User: What is the target, and where does the binder sit on it?

Target sequence: MEADKQTVLLAEDDALVQMTLEEIMGDAGFNFVMVVTGQQAVDALEREPERFCALVTDIRMPGKLTGWDAAHRARELKPSLPVIYMTGDSAQEWRAHGVPDSVLLQKPFVPAQLVTALATLLNEAQTHMIHDPT

Starting nanobody: QVQLQESGGGLVQAGGSLRLSCKASGILSDRMMVTWYRQAPGKERELVALIISGRFIDTVDSVKGRFTISRDNVQNTVYLEMNNLKPEDTAVYYCNAFDVGTFRRYWGQGTQVTVSS

The two are predicted to dock like this:
Amino acid sequence: MEADKQTVLLAEDDALVQMTLEEIMGDAGFNFVMVVTGQQAVDALEREPERFCALVTDIRMPGKLTGWDAAHRARELKPSLPVIYMTGDSAQEWRAHGVPDSVLLQKPFVPAQLVTALATLLNEAQTHMIHDPT
Amino acid sequence: QVQLQESGGGLVQAGGSLRLSCKASGILSDRMMVTWYRQAPGKERELVALIISGRFIDTVDSVKGRFTISRDNVQNTVYLEMNNLKPEDTAVYYCNAFDVGTFRRYWGQGTQVTVSS
């Protein structure tokens, strides 16, 4: 079984949002690691490229690297890695800068939006969508 | 190991109702996402509704207000209540269970829903 490769990387710098995300992810049953900058996200992805099954990232975080940068690096390492962006801004930047087949969640979002988007992306990334034997 | 069996499909007139059941033979943990998909002839399989832990529910816009997903943990069963059915709802409906912690997946064999005009 591959439980040790089912860790979601969360990148969020705001402590209140971090606490909310940790509660959401824990309640839904996800395994996760939290980082607080784009550089930390890139470092984690590069250090353990096989560890992470998805990236959920805020766009604007302290330091030089943004969530755009983290996601682009993630896709260089794992081209089909599920990516969810979180933003307080407009969707226009996401259409311009987001990696293909990513999802955008505009803040504030309800817990169900994150959980269902993430679980659906993970389920569909791992299976064919036609007849699957039981 | 979880095995899924769908039931409750059939032929119904437009405007009618059906309730689909997805009964699991093994443990259906709270963190498992249970999803109803449907596939019409010649089309790709599409998500209809999902539920995680009884708390996180989503339905696709085209069935919102008509379909309701629910979970009975005592009977280890997930239901899809389909009301005001339309001919475009005609499809094979599949149940999928996905454990968000282990990524194990289980599929049922599907149940046919046919809505006549």

Expert: The target is a transcriptional regulator from the Rhizobium/Agrobacterium group, possibly just one domain of it. The site combines helical residues within G26–A28 and A112–E124 with loop residues Q6, G29, F30, C53, Q126 and T127. Numbering runs sequentially along each chain, with no antibody scheme. All structures and outcomes here are computed predictions, not assay measurements.

User: The starting nanobody is our baseline. Its V100, in CDR3, rests on target G29 and F30. What does V100→I do?

Expert: The edit is predicted to strengthen binding and enters the baseline. I100 keeps target F30 and reaches A119, though binder R31 loses target G29. The extra carbon probably bridges the loop and helix better.

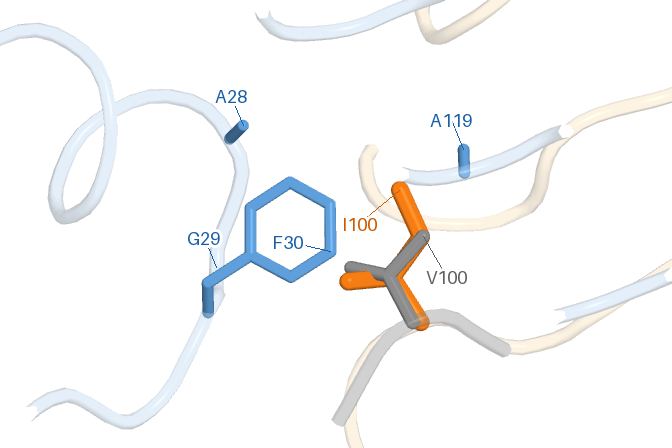
V100→I near target A28, G29, F30 and A119, with the old side chain gray, the new one orange and target residues blue. Throughout, dashed lines are the polar contacts of just the one model drawn; the text counts only contacts that most of the models share.

User: CDR3's F103 lies against target Q6, C53, L122 and Q126. What about F103→E?

Expert: By the model, this mutant is far less likely to bind. E103 keeps target Q6 and hydrogen-bonds to Q126, but leaves C53 and L122. A charged group seems a poor substitute for a ring on that nonpolar patch.

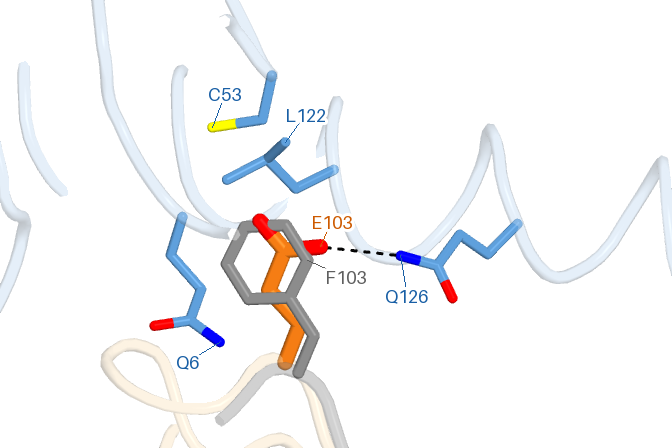
F103→E with target Q6, C53, L122 and Q126.

User: And F103→Y, starting from those same contacts?

Expert: It is predicted to weaken binding, so F103 stays. Y103 still meets target Q6, C53 and L122, but not Q126. The added hydroxyl may be awkward to accommodate there.

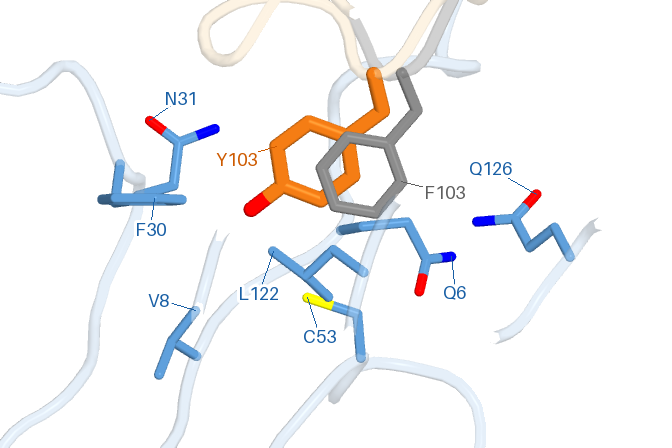
F103→Y among target residues including Q6, C53, L122 and Q126.

User: R105 in CDR3 hydrogen-bonds to the backbone of target N123 and lies along N123, Q126 and T127. How does R105→H fare?

Expert: The mutant is much less likely to bind, by the model, and is dropped. It has no reliably predicted placement on the target, so its contacts can't be read. Perhaps the rigid ring cannot reproduce arginine's hydrogen bonding.

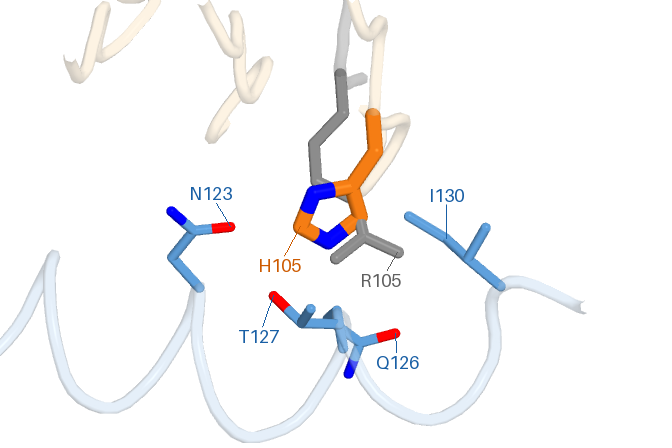
R105→H beside target N123, Q126, T127 and I130.

User: In CDR2, F56 touches target P111, A112 and V115. What happens with F56→Y?

Expert: Predicted binding strengthens, and Y56 joins the baseline. It touches the same residues, while binder I52 gains contact with target T116. The hydroxyl has no evident partner, so the contacts don't clearly explain the gain.

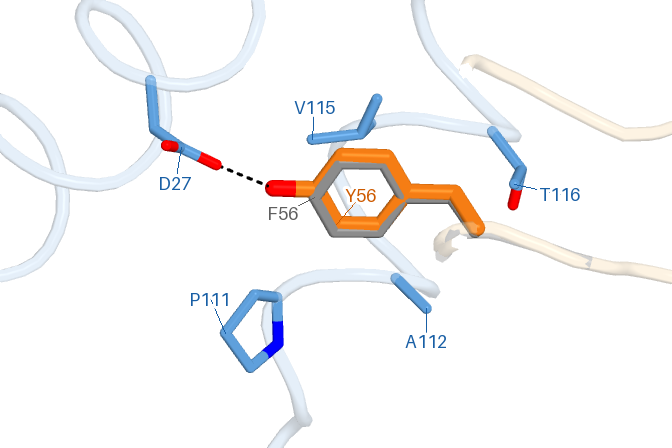
F56→Y with target D27, P111, A112, V115 and T116.

User: CDR3's G101 only grazes target Q6. What does G101→P do?

Expert: This mutant is more likely to bind, by the model, and becomes the baseline. P101 rests on target G29. Binder R31 now touches target A28 and hydrogen-bonds to the backbone of G26 and D27. Proline restricts backbone motion, so it may hold CDR3 in a shape that suits this edge of the site.

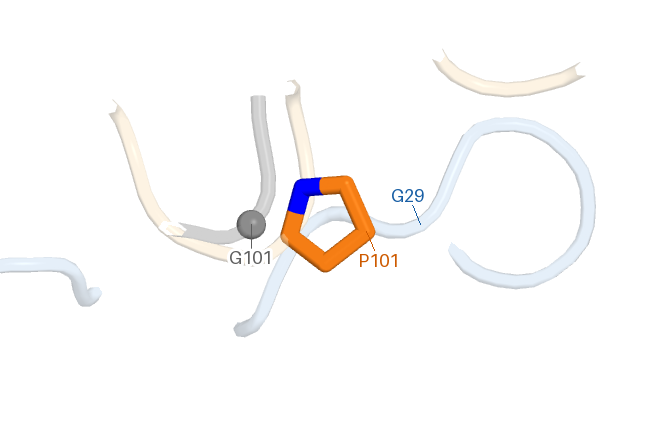
G101→P next to target G29.

User: M33 in CDR1 contacts target A119 and N123. How about M33→I?

Expert: That edit is predicted to weaken binding sharply, so M33 stays. I33 touches only target A119. New contacts appear elsewhere, including a salt bridge from binder R55 to target D27, but binder R31 loses its bond to D27 and binder Y37 loses target E124. A shorter, branched side chain probably fits this helix less well than flexible methionine.

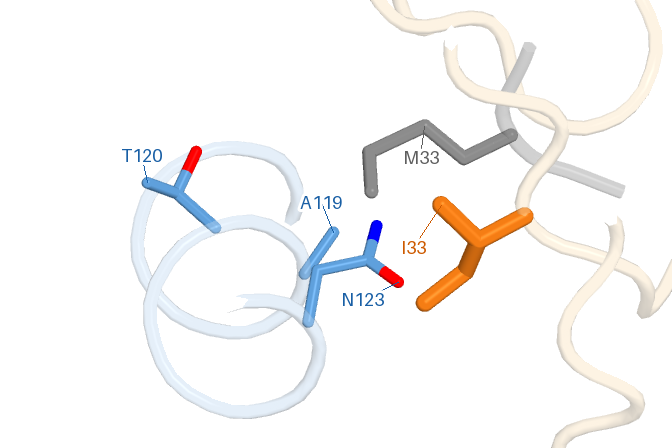
M33→I facing target A119, T120 and N123.

User: In this baseline, R105 lies against target N123 and hydrogen-bonds to the backbone of L122 and N123. What about R105→N?

Expert: Predicted binding is about unchanged, and the baseline keeps arginine. N105 hydrogen-bonds to target N123 and T127, while binder Y37 loses some contact with target N123 and E124. Positive charge thus looks dispensable if suitable hydrogen bonds form, which histidine may have the wrong shape for.

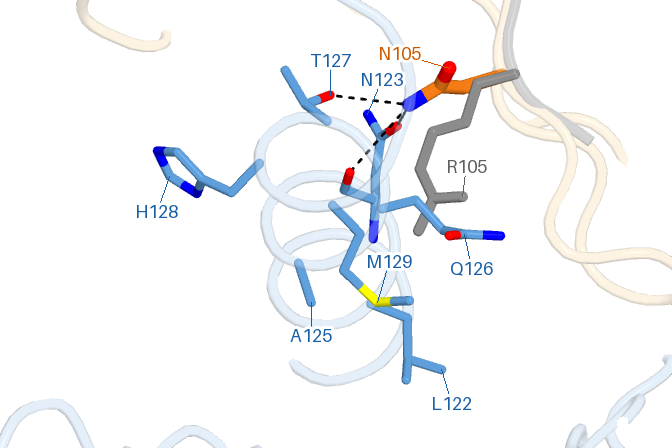
R105→N among target residues including L122, N123, Q126 and T127.

User: N96 in CDR3 hydrogen-bonds to target N123. What follows from N96→W?

Expert: By the model, the mutant is far less likely to bind, and N96 is retained. W96 touches target T127 and gives up the bond to N123. Despite gains elsewhere, binder Y37 loses target E124 and binder F98 loses target A119. The bulky ring likely disrupts a close polar fit.

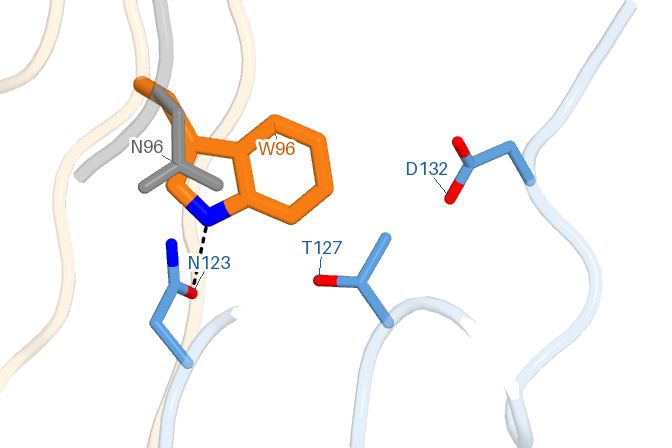
N96→W with target N123, T127 and D132.

User: Y56 currently sits against target A112 and V115. And Y56→W?

Expert: The edit leaves predicted binding much the same, so tyrosine remains. W56 meets the same target residues, which suggests room for a larger ring but nothing further for it to grip.

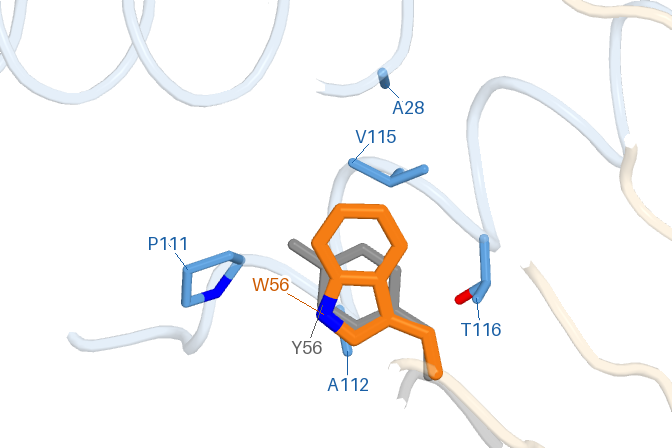
Y56→W near target A28, P111, A112, V115 and T116.

User: F103 covers target Q6, C53 and L122. What does F103→P do?

Expert: It is predicted to weaken binding greatly and is set aside. P103 keeps only target Q6. The backbone at binder I100 and P101 gains hydrogen bonds to Q6, but C53 and L122 are abandoned, as with glutamate. Covering them with a fully nonpolar ring appears to matter more.

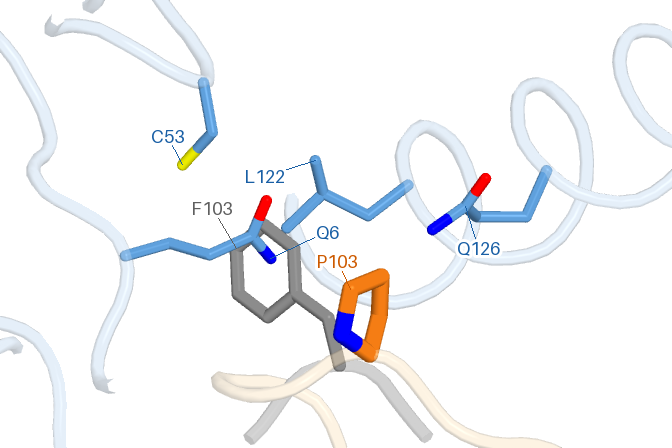
F103→P beside target Q6, C53, L122 and Q126.

User: I100 now spans target G29, F30 and A119. What about the reversal, I100→V?

Expert: The mutant is much less likely to bind, by the model, so isoleucine stays. V100 holds target G29 and F30 but falls short of A119. Edits in both directions now point to that reach as the likely benefit.

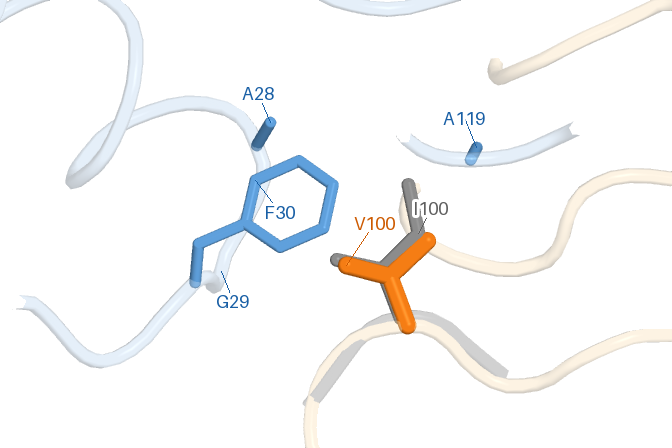
I100→V with target A28, G29, F30 and A119.

User: From its contacts with target A112 and V115, how does Y56→N turn out?

Expert: Predicted binding hardly moves, and the baseline stands. N56 keeps target A112 and trades V115 for a hydrogen bond to T116, while binder R105 loses its bond to target L122. A ring seems optional here. Tyrosine, tryptophan and asparagine can all donate a hydrogen bond, unlike phenylalanine, so some polarity may help.

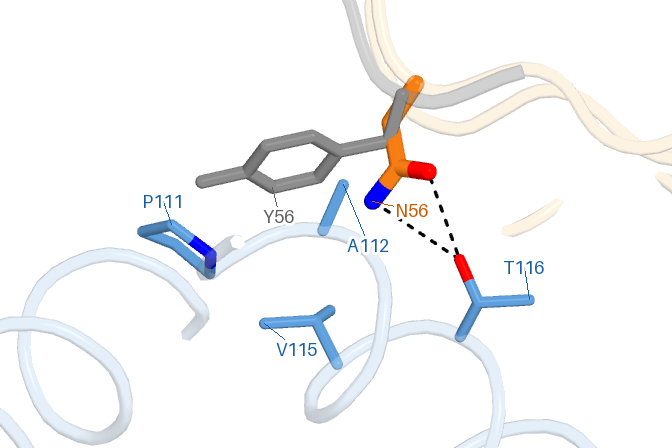
Y56→N by target P111, A112, V115 and T116.

User: R31 in CDR1 hydrogen-bonds to the backbone of target G26 and D27 and touches A28 and G29. What happens with R31→H?

Expert: By the model, the mutant is about as likely to bind, and R31 remains. H31 loses target G26 but keeps the D27 backbone bond and touches A28 and G29. Binder R55 and Y56 also engage target D27, perhaps offsetting small losses elsewhere. Histidine seems an adequate hydrogen-bond donor here.

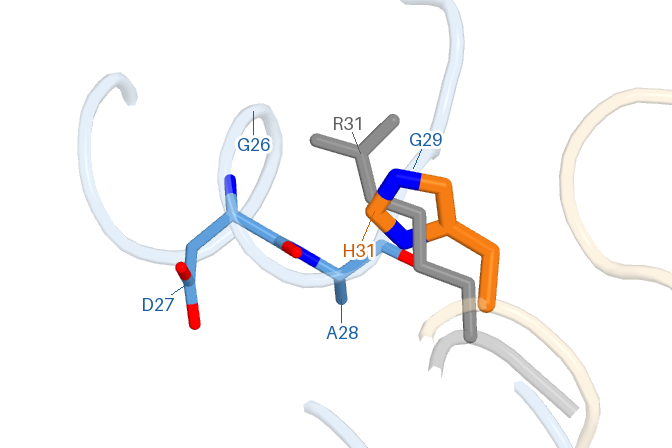
R31→H against target G26, D27, A28 and G29.

User: What about R105→D, where arginine bonds to the backbone of target L122 and N123?

Expert: A large weakening of binding is predicted, so the edit is discarded. D105 only brushes target N123 and T127. Binder F103 and W107 gain contacts, but Y37 loses target E124. Aspartate is about asparagine's size, yet it cannot donate hydrogen bonds, and its charge may be unwelcome near backbone carbonyls.

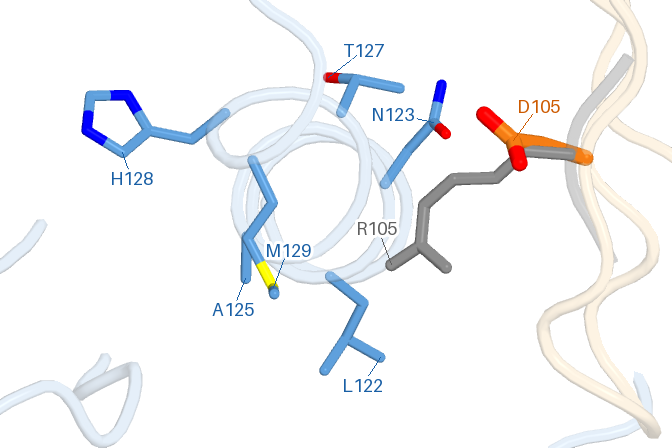
R105→D among target residues including L122, N123 and T127.

User: I52 in CDR2 makes only faint contact with target V115 and T116. How does I52→Y fare?

Expert: It is predicted to strengthen binding, giving a new baseline. Y52 lies against target A112, V115 and T116, and the nanobody shifts. Binder M33 trades target N123 for T116 and T120, binder Y56 reaches target Q113, and binder R31 and P101 leave target G29. The ring probably fills space along the helix, though the repositioning may also contribute.

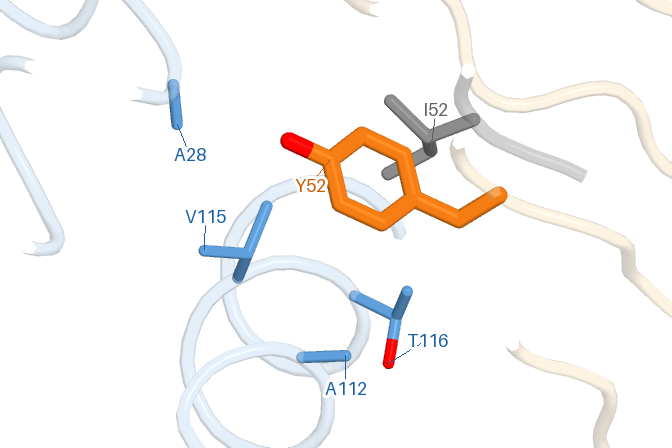
I52→Y with target A28, A112, V115 and T116.

User: R31 still bonds to the backbone of target G26 and D27 and touches A28. And R31→F?

Expert: This mutant is less likely to bind, by the model, and is not kept. F31 just skims target D27 and A28. Binder P101 gains a backbone bond to target K5, but binder Y37 loses target E124 and binder F98 loses target N123. Unlike arginine and histidine, phenylalanine cannot donate to the backbone, a plausible cause.

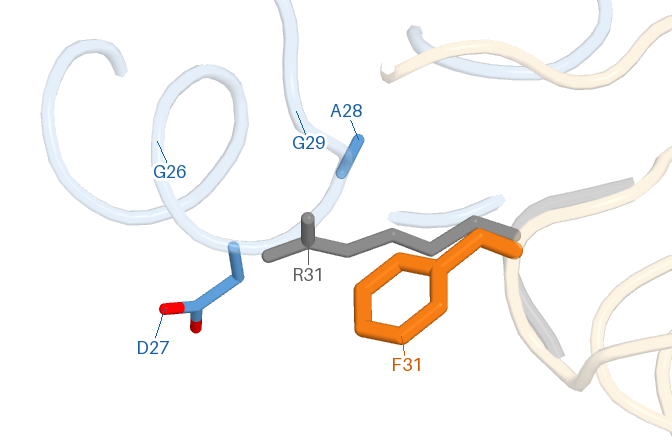
R31→F near target G26, D27, A28 and G29.

User: F98 in CDR3 sits on target A119, L122 and N123. What does F98→A do?

Expert: Predicted binding weakens markedly, so F98 stays. A98 has no lasting contact with the target. Although binder P101 regains target G29, binder R31, M33 and Y37 all lose interactions. Removing the ring likely leaves a gap that loosens the surrounding interface.

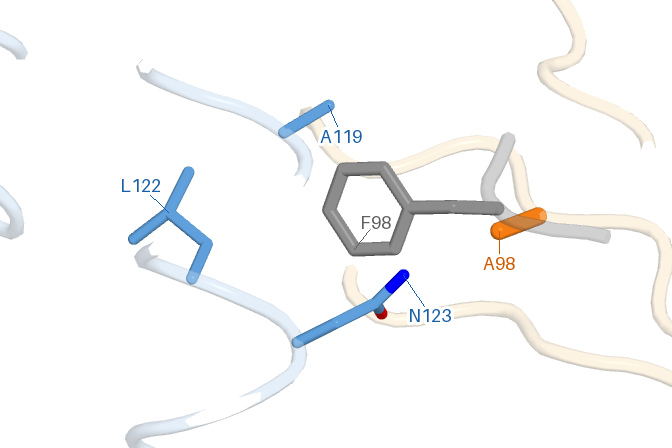
F98→A facing target A119, L122 and N123.

User: Which design comes out best overall?

Expert: The baseline carrying V100→I, F56→Y, G101→P and I52→Y. By the model, it is far more likely to bind than the starting nanobody, and its interface is predicted with confidence.

Final sequence: QVQLQESGGGLVQAGGSLRLSCKASGILSDRMMVTWYRQAPGKERELVALIYSGRYIDTVDSVKGRFTISRDNVQNTVYLEMNNLKPEDTAVYYCNAFDIPTFRRYWGQGTQVTVSS

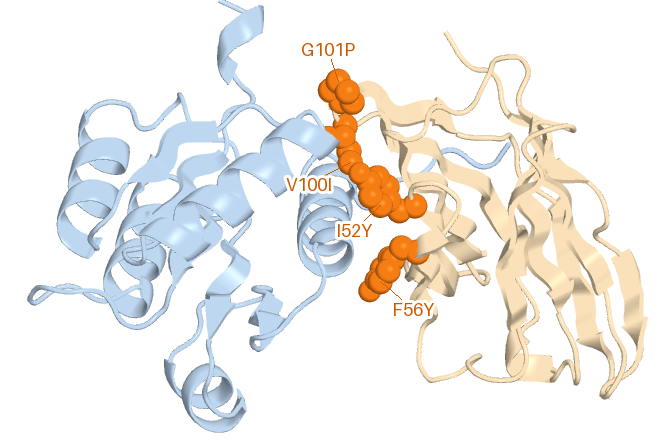
The final complex, with the target pale blue, the binder pale orange and side chains that differ from the start as orange spheres.

User: So what does this target want from a binder?

Expert: The predictions favor a nonpolar core in CDR3: F98 over target A119 and L122, isoleucine at 100 linking target F30 to A119, and F103 over target C53 and L122. Proline is preferred to glycine at binder position 101. Along the target's A112–T120 stretch, they favor flexible M33 and a tyrosine at 52, while 56 accepts tyrosine, tryptophan or asparagine.

Around that core, they favor hydrogen-bond donors: arginine or histidine at binder position 31 for the target backbone around D27, and N96 plus arginine or asparagine at 105 for target N123. Binder Y37 is never edited, but its bond to target E124 disappears in several mutants predicted to bind more weakly.

They disfavor shrinking binder positions 98 or 100, replacing F103 even with tyrosine, and placing isoleucine at 33, tryptophan at 96, phenylalanine at 31, or histidine or aspartate at 105.